Mutating a minibinder against a manganese-dependent transcriptional regulator

The surface this binder covers is a largely helical patch of hydrophobic side chains, bordered by loops and polar residues, on a Mn-dependent transcriptional regulator from Methanomicrobiales.

Target sequence: MTPVEGLELAPRKVGFLRFLSERGGSARTTEIAAHFGVDPSTITKIIGDLAETGYLHHTPYYGVSLTDEGKQYAQFLVKRHRILSLLLVRNGLSREDACREVSRFESFISRNAIDTMCRAMGHPQLGACGEITHDDGCLAENARHEHGKKRIVRS

Starting binder, 75 residues: SMEEEIARLEREIAELDRKIVEERAPDDIHMSALLASLRETIERARGEDEEDRIEILQGLAETPRFLLALVRRQQ

Co-folded model of the target and the binder:
């Protein structure tokens, strides 16, 4: 399976998947329309596009849910949002302003950039607008440093 | 035109890059990674169809100026 590059989706679709992830992976169409304040036809188009990519499953009368691939991708989207928010807070924005501003540009920031920031920040557990959920590679890197087997981290 | 918008974004990113070099310490690796991603996105926009290119350029329209203002506030 090809690693996520982070640049596959336009901004609105990124926000959509993050919303679903934060709600446990599913939502009814009416809940989504209410949250984003947009027409049902717009929501239907986004659902169709994301279903074609394999990130959503649309079940009539029950709403939409993330597929396994969608859940993995959304985990990255949430991590990216929170790493970028932390960066902005470190550069002087309030937590609330940082989360808001990141939503404007986060879809343009690659996984490589996020991984670089994550390592440089020491794999932070808490970002500006929520906890940071690390992927398996990031957790493995932390575990090796934490256990101190053949690598000993000293300040 | 779209070429004009791309050129504007490239100029603003270049200005941001100069400002980071002039004003910020080596721990600006985070800002450098961010700038590299923005450059990559603008280059990708050139290869996209018109609809996707418009969405990218509209989404990026204010980002370089916002980041430059943020960098300047740290002085």
């Amino acid at each position: 399976m090809t690693p996520v590059e982070g640049l596959e989706l336009a901004p609105r679709k990124v926000g959509f998947l993050r919303f679903l992830s934060e709600r446990g992976g599913s939502a009814r169409t009416t809940e989504i329309a209410a949250h984003f304040g947009v027409d049902p036809s717009t929501i239907t188009k986004i659902i169709g596009d994301l279903a074609e990519t394999g990130y959503l499953h649309h079940t009539p009368y029950y709403g939409v849910s993330l597929t396994d691939e969608g859940k993995q991708y959304a985990q990255f989207l949430v991590k990216r949002h929170r790493i970028l928010s932390l960066l902005l807070v470190r550069n002087g924005l309030s937590r609330e302003d940082a989360c808001r501003e990141v939503s404007r540009f986060e879809s343009f920031i690659s996984r490589n950039a996020i991984d670089t920031m994550c390592r440089a920040m020491g794999h932070p557990q808490l970002g500006a607008c929520g906890e940071i959920t690390h992927d398996d590679g990031c957790l493995a890197e932390n575990a090796r440093h934490e256990h101190g087997k053949k690598r000993i981290v000293r300040s | 035109s779209m070429e004009e918008e791309i050129a504007r974004l490239e100029r603003e990113i270049a200005e941001l890059d100069r400002k980071i070099v002039e004003e910020r310490a080596p721990d600006d690796i985070h800002m450098s990674a961010l700038l590299a991603s923005l450059r990559e996105t603008i280059e990708r926009a050139r290869g996209e169809d018109e609809e996707d290119r418009i969405e990218i350029l509209q989404g990026l329209a204010e980002t370089p100026r916002f980041l430059l203002a943020l960098v300047r506030r740290q002085q």

The binder faces the target mainly with helices 2 and 3. All structures here are predicted, and all outcomes are computed from their interfaces rather than measured. Every mutation is in the binder, and each mutant is built on and compared with the working design, the best so far.

1. Problem: What does Thr41Val do in helix 2? Solution: The mutant ranks far higher and becomes the working design. Threonine touches target Phe108 and hydrogen-bonds to its backbone; valine keeps the nonpolar contact and adds target Leu7. Binder Ser37 takes up bonding to the Phe108 backbone, while Leu34 reaches target Leu87. A methyl probably suits this hydrophobic spot better than a hydroxyl.

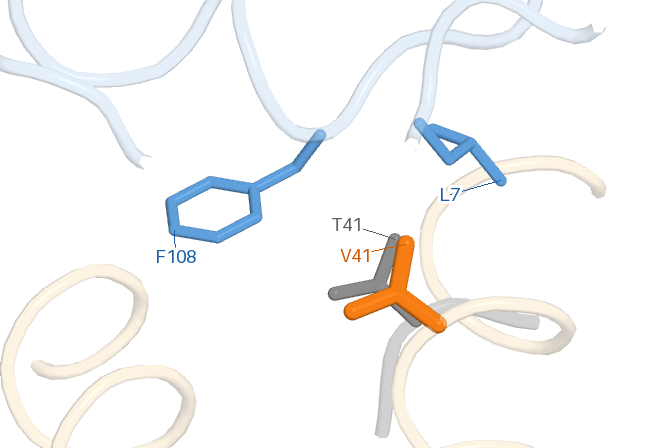
Thr41Val beside target Leu7 and Phe108, with the old side chain gray, the new one orange and target residues blue. Dashes in these pictures mark polar contacts in a single prediction; the discussion ignores those that don't recur across predictions.

2. Problem: How does Ala33Ile/Val41Ile fare in helix 2? Solution: It ranks far lower, with no reliably predicted binding mode. Ala33 lies against target Ala113, Thr116 and Met117, and Val41 against Leu7 and Phe108. Either isoleucine might fit awkwardly, but their effects cannot be separated.

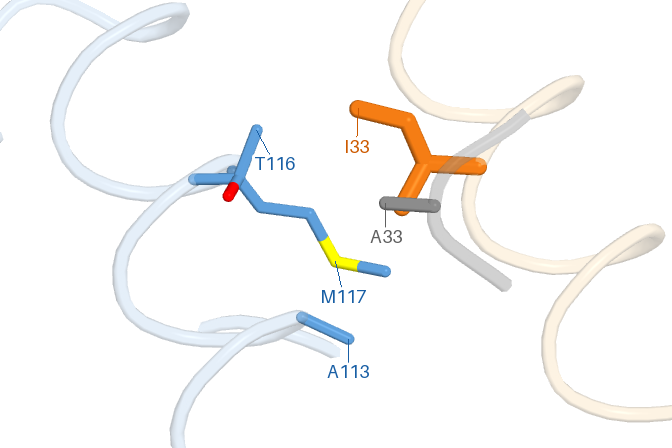
Ala33Ile with target Ala113, Thr116 and Met117.

3. Problem: What follows from Phe66Tyr/Arg73Ile in helix 3? Solution: The modelled interface deteriorates sharply. Phe66 nestles among target Leu88, Leu93, Glu101 and Phe105. Tyrosine hydrogen-bonds to Glu101 and touches Arg104 but leaves the hydrophobic partners, plausibly a poor exchange. Position 73 loses only marginal contacts, though it may share the blame.

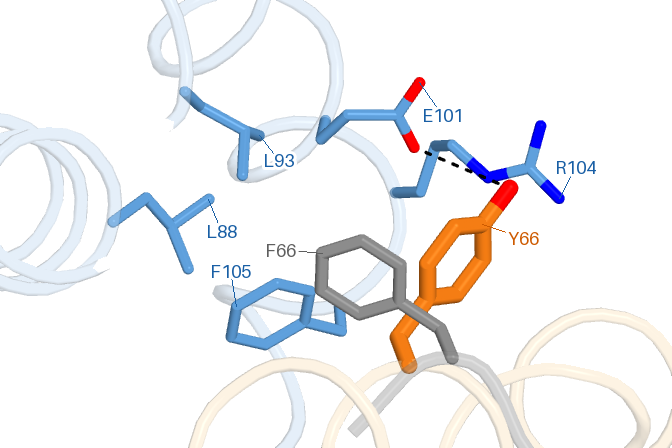
Phe66Tyr among target Leu88, Leu93, Glu101, Arg104 and Phe105.

4. Problem: How does Leu34Tyr/Leu60Arg, spanning both helices, compare? Solution: It is a much poorer predicted binder, and its placement is uncertain. Leu34 meets target Leu87, Ile109 and Met117, while Leu60 meets Phe108. A bulky phenol or a charge could disturb these nonpolar contacts.

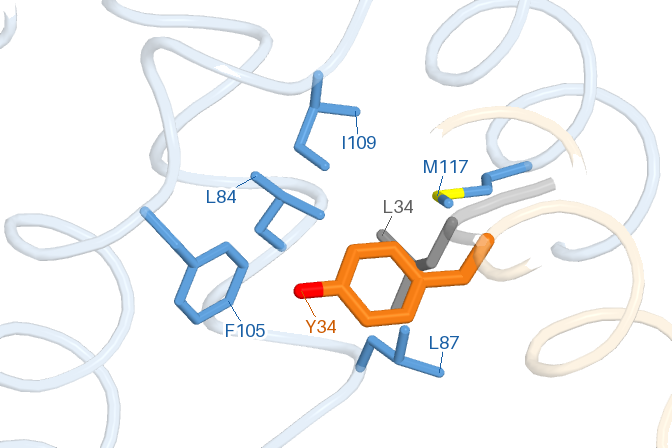
Leu34Tyr with target Leu84, Leu87, Phe105, Ile109 and Met117.

5. Problem: What is the effect of Leu34Ile/Pro64Tyr? Solution: The modelled interface improves, and both mutations are kept. Of leucine's partners, Ile34 retains only target Met117, and position 64 has no consistent contact before or after. Elsewhere, binder Leu38 gains target Phe108, Ile56 gains Leu9 and Glu62 pairs with Arg104, although Arg24 loses its bond to Asn91. Removing proline from helix 3 may help the binder settle, but neither mutation is tested alone.

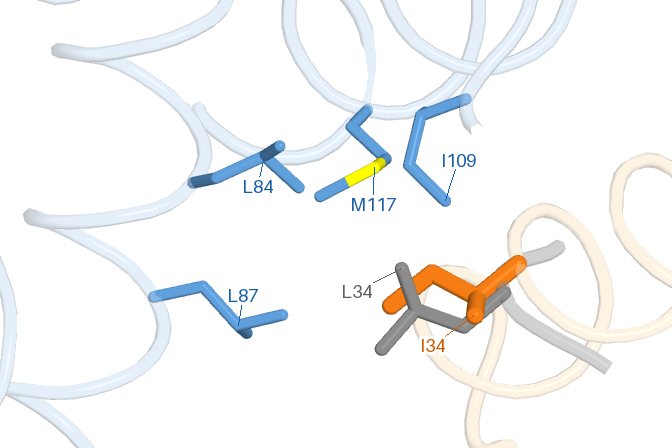
Leu34Ile with target Leu84, Leu87, Ile109 and Met117.

6. Problem: Where does Gly47Arg/Glu62Arg rank? Solution: It ranks higher and becomes the working design. In helix 3, Glu62's salt bridge to target Arg104 gives way to one between Arg62 and target Glu101, with Arg62 also lying against Arg104 despite their like charges. Binder Ile34 regains target Ile109. Position 47 makes no lasting contact either way, but replacing glycine could steady helix 2, so the credit remains unassigned.

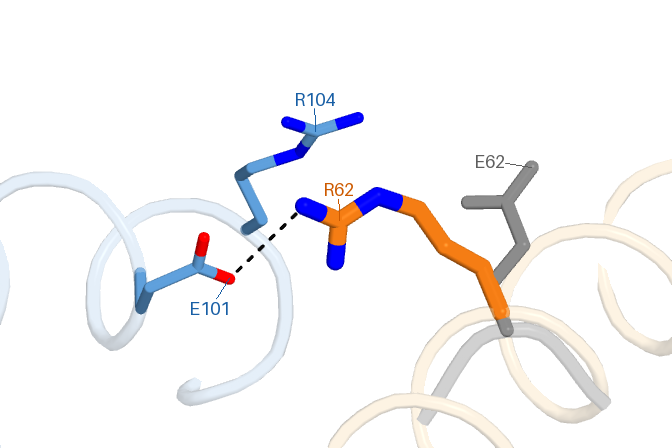
Glu62Arg beside target Glu101 and Arg104.

7. Problem: What happens with Arg62Lys/Leu70Lys in helix 3? Solution: The ranking drops steeply, and no dependable complex emerges. Lysine keeps the charge at 62 but may not reproduce arginine's fit against target Glu101 and Arg104. At 70, it puts a charge where leucine rests on target Asn91. Either could be responsible.

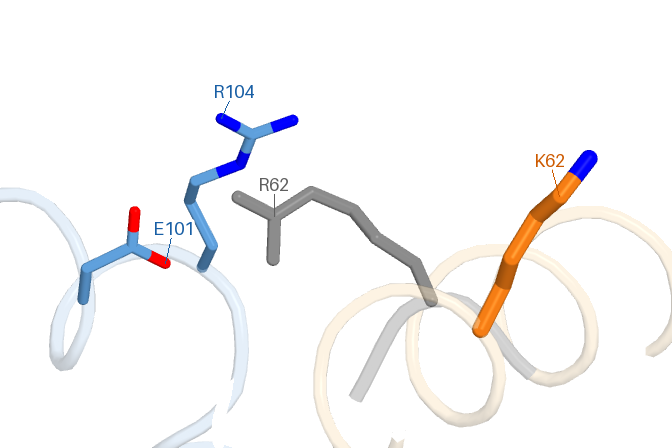
Arg62Lys, superimposed on the earlier design's pose, with target Glu101 and Arg104.

8. Problem: How does helix 2 respond to Ala33Arg/Ser37Gly? Solution: This is a far poorer predicted binder, without a trustworthy docked position. Glycine removes the hydroxyl through which Ser37 can bond to the backbone of target Phe108 and Ser110, and may loosen the helix. Arginine also brings charge to alanine's site against target Ala113 and Thr116.

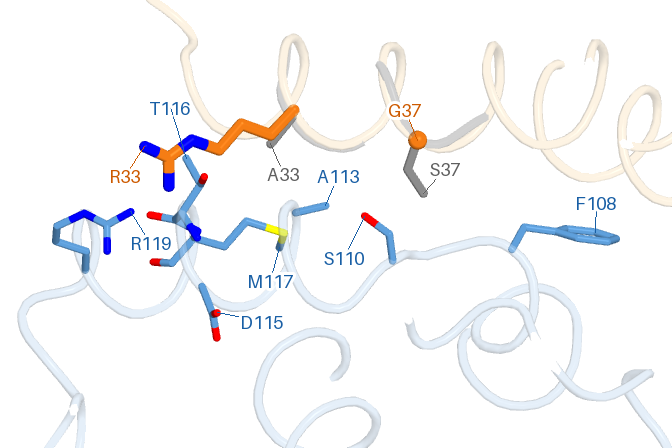
Ala33Arg/Ser37Gly, overlaid on the earlier design's pose, with target Phe108, Ser110, Ala113, Asp115, Thr116, Met117 and Arg119.

9. Problem: What does Arg44Asn/Gly59Asn change? Solution: The ranking holds about level, so the working design stays. Position 44, in helix 2, loses its salt bridge to target Glu5 and most of its contact with Leu7. Asn59, in helix 3, meets target Phe108 more fully than glycine does. The effects may cancel, or both may be small.

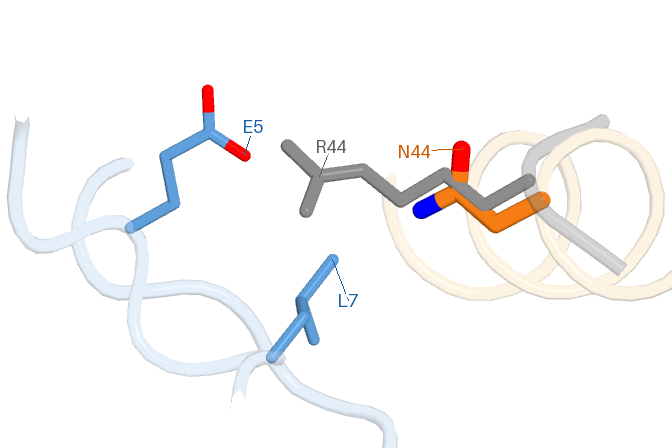
Arg44Asn near target Glu5 and Leu7.

10. Problem: What does Gln74Phe do at the end of helix 3? Solution: The modelled interface deteriorates greatly. Glutamine hydrogen-bonds to target Asn91, whereas phenylalanine can only lean against it. This single mutation suggests that the polar pairing matters.

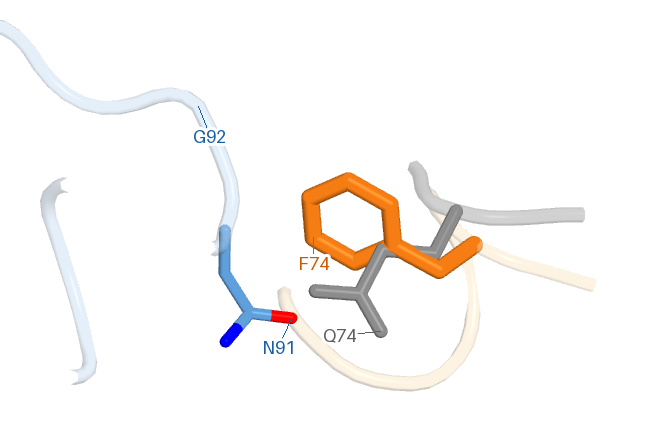
Gln74Phe beside target Asn91 and Gly92.

11. Problem: How does Ala33Met/Leu38Val compare in helix 2? Solution: It ranks about the same and is not adopted. Met33 keeps target Ala113 and Thr116 and adds Met117, so a long, flexible side chain evidently fits here. Val38 merely grazes target Phe108 and Ile109, where leucine rests firmly on Phe108.

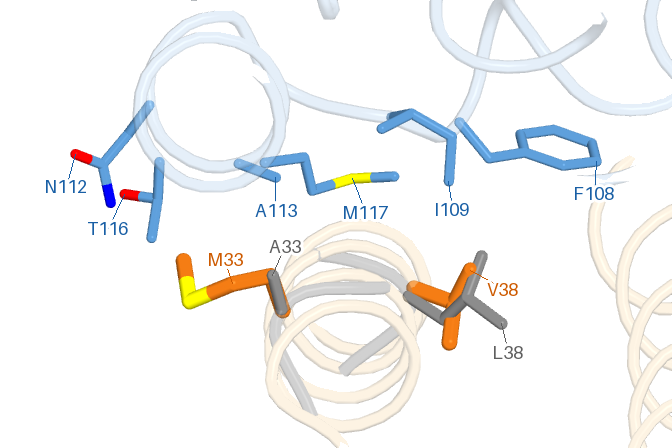
Ala33Met/Leu38Val with target Phe108, Ile109, Asn112, Ala113, Thr116 and Met117.

12. Problem: What comes of Leu60Arg/Phe66His in helix 3? Solution: The mutant ranks far lower and cannot be placed with confidence. Histidine is smaller and more polar than the ring it replaces among target Leu88, Leu93, Glu101 and Phe105. Arginine again displaces leucine beside target Phe108, as in mutant 4, so either change could account for the loss.

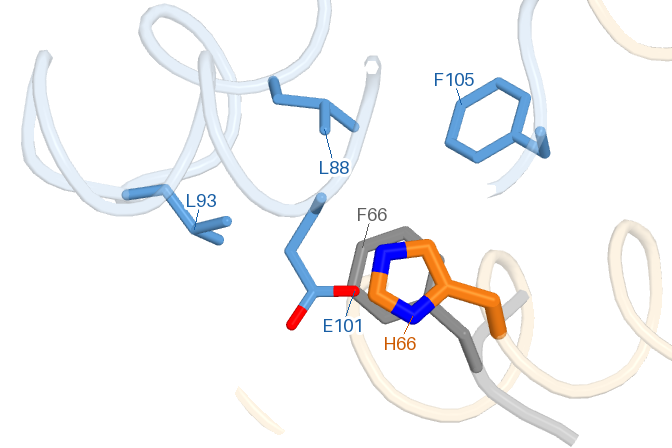
Phe66His with target Leu88, Leu93, Glu101 and Phe105.

13. Problem: What is the effect of His30Glu, early in helix 2? Solution: The modelled interface is about as good, and histidine stays. Glutamate keeps target Leu87, Met117 and Met121 but loses Ala120, which binder Ile29 picks up. Its methylene groups may supply enough nonpolar contact to stand in for the ring.

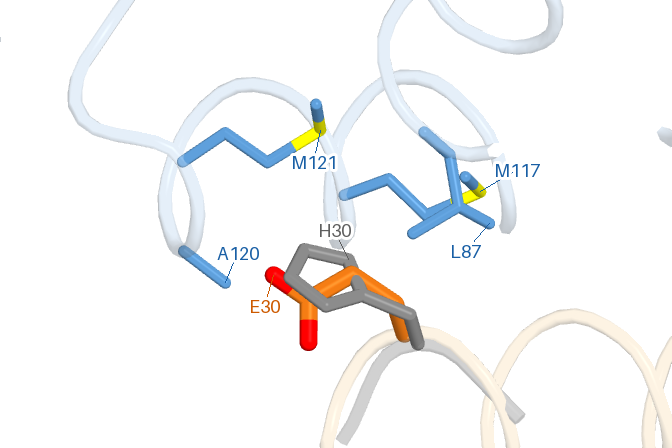
His30Glu with target Leu87, Met117, Ala120 and Met121.

14. Problem: How does Ser37Met/Phe66Met fare? Solution: It is a much poorer predicted binder, with no convincing arrangement on the target. Met37 cannot supply serine's side-chain bonds to the backbone of target Phe108 and Ser110, and Met66 lacks the flat ring that meets target Leu88, Leu93 and Phe105. Both are plausible causes.

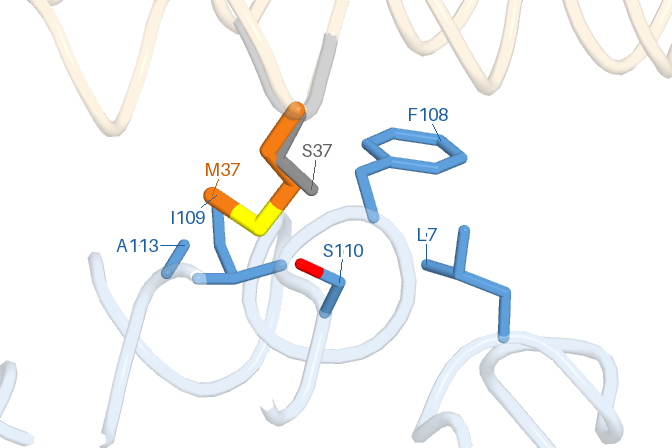
Ser37Met, placed on the earlier design's pose, with target Leu7, Phe108, Ile109, Ser110 and Ala113.

15. Problem: What does Leu38Ile do in helix 2? Solution: The ranking hardly moves, and leucine remains. Like valine, isoleucine only brushes target Phe108 and Ile109; binder Arg62 also loses its close contact with target Arg104. Neither leucine's closer fit nor that contact seems essential.

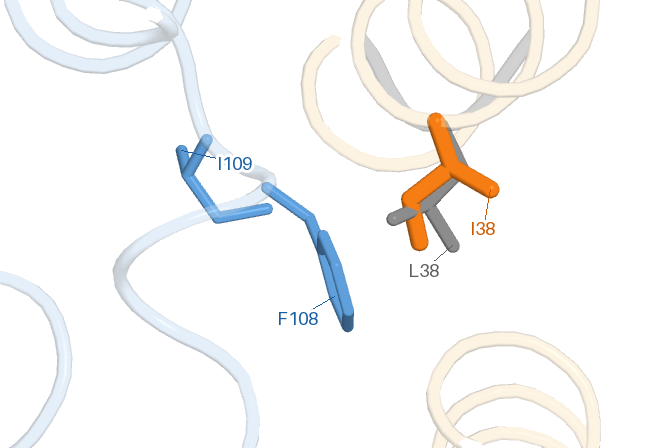
Leu38Ile near target Phe108 and Ile109.

16. Problem: Where does Leu60Tyr/Phe66Leu rank? Solution: It ranks far lower. Tyr60 still meets target Phe108, but Leu66 holds only Phe105, losing Leu88, Leu93 and Glu101. Binder Ile34 and Arg44 also slip away from target Ile109 and Leu7, respectively. An underfilled site at 66 is the likeliest explanation, though tyrosine may contribute.

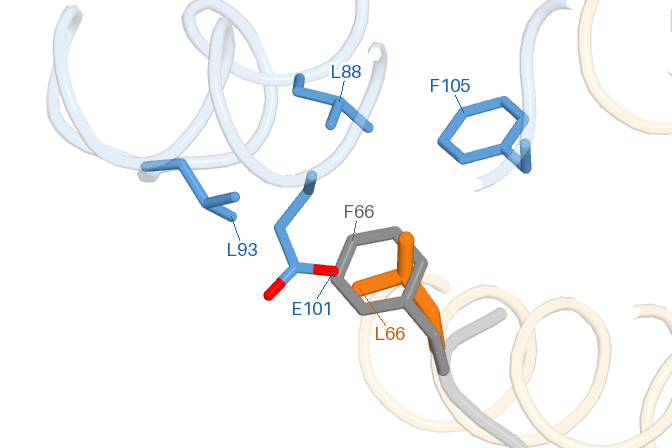
Phe66Leu with target Leu88, Leu93, Glu101 and Phe105.

17. Problem: What follows from Glu40Leu in helix 2? Solution: Predicted binding is essentially unchanged, and the mutation is not kept. Both side chains touch target Leu7, while binder Arg44 loses that contact in the mutant. Extra hydrophobicity apparently brings little here.

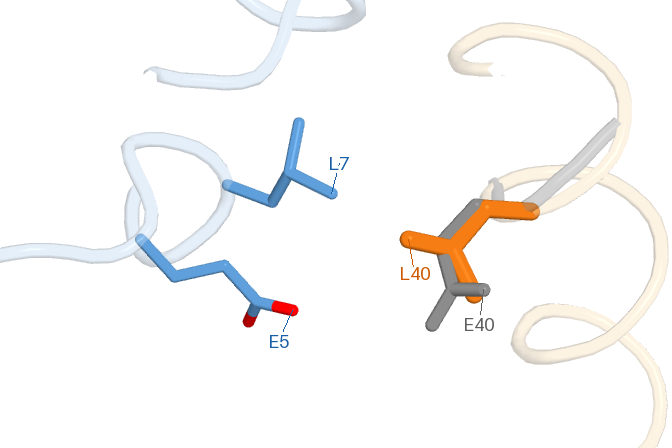
Glu40Leu near target Glu5 and Leu7.

18. Problem: How does Gln74Arg compare in helix 3? Solution: It ranks lower, and glutamine stays. Arginine touches target Asn91 without forming glutamine's hydrogen bond. As with phenylalanine, the missing bond probably explains the decline, suggesting that polarity alone is not enough.

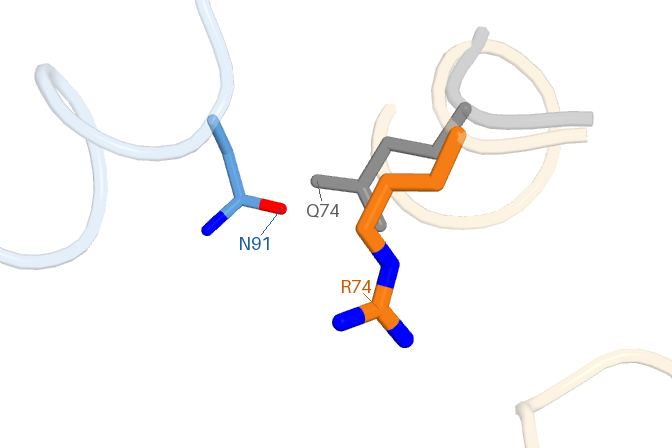
Gln74Arg beside target Asn91.

The best design overall is mutant 6, carrying Leu34Ile/Thr41Val/Gly47Arg/Glu62Arg/Pro64Tyr. It ranks far above the start, and its interface is confidently predicted.

Final binder: SMEEEIARLEREIAELDRKIVEERAPDDIHMSAILASLREVIERARREDEEDRIEILQGLARTYRFLLALVRRQQ

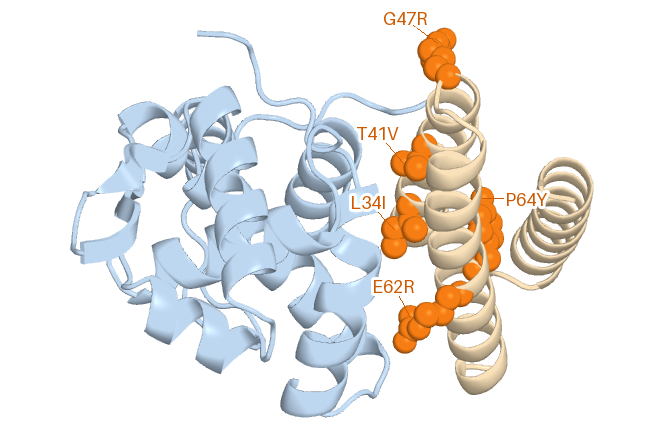
The final complex, with the target pale blue, the binder pale orange and side chains that differ from the start as orange spheres.

On this target, the predictions favor a hydrophobic core with a few well-placed polar contacts. In binder helix 2, they favor valine at 41 against target Leu7 and Phe108, the clearest single gain, and an aliphatic residue at 34 against target Ile109 and Met117. Serine at 37 supplies a small side chain that bonds to the target backbone.

In binder helix 3, they favor phenylalanine at 66 among target Leu88, Leu93 and Phe105, and leucines at 60 and 70 against target Phe108 and Asn91. Arginine at 62 pairs with target Glu101, and glutamine at 74 bonds to target Asn91. Binder positions 30, 38 and 40 accept the alternatives tried, as does 33 with methionine, without any gain.

The predictions argue most directly against giving up the hydrogen bond at 74. They also disfavor replacing Ser37, Leu60 or Phe66, putting tyrosine at 34 or adding charge to the hydrophobic contacts at 33 and 70, although that evidence comes entirely from double mutants.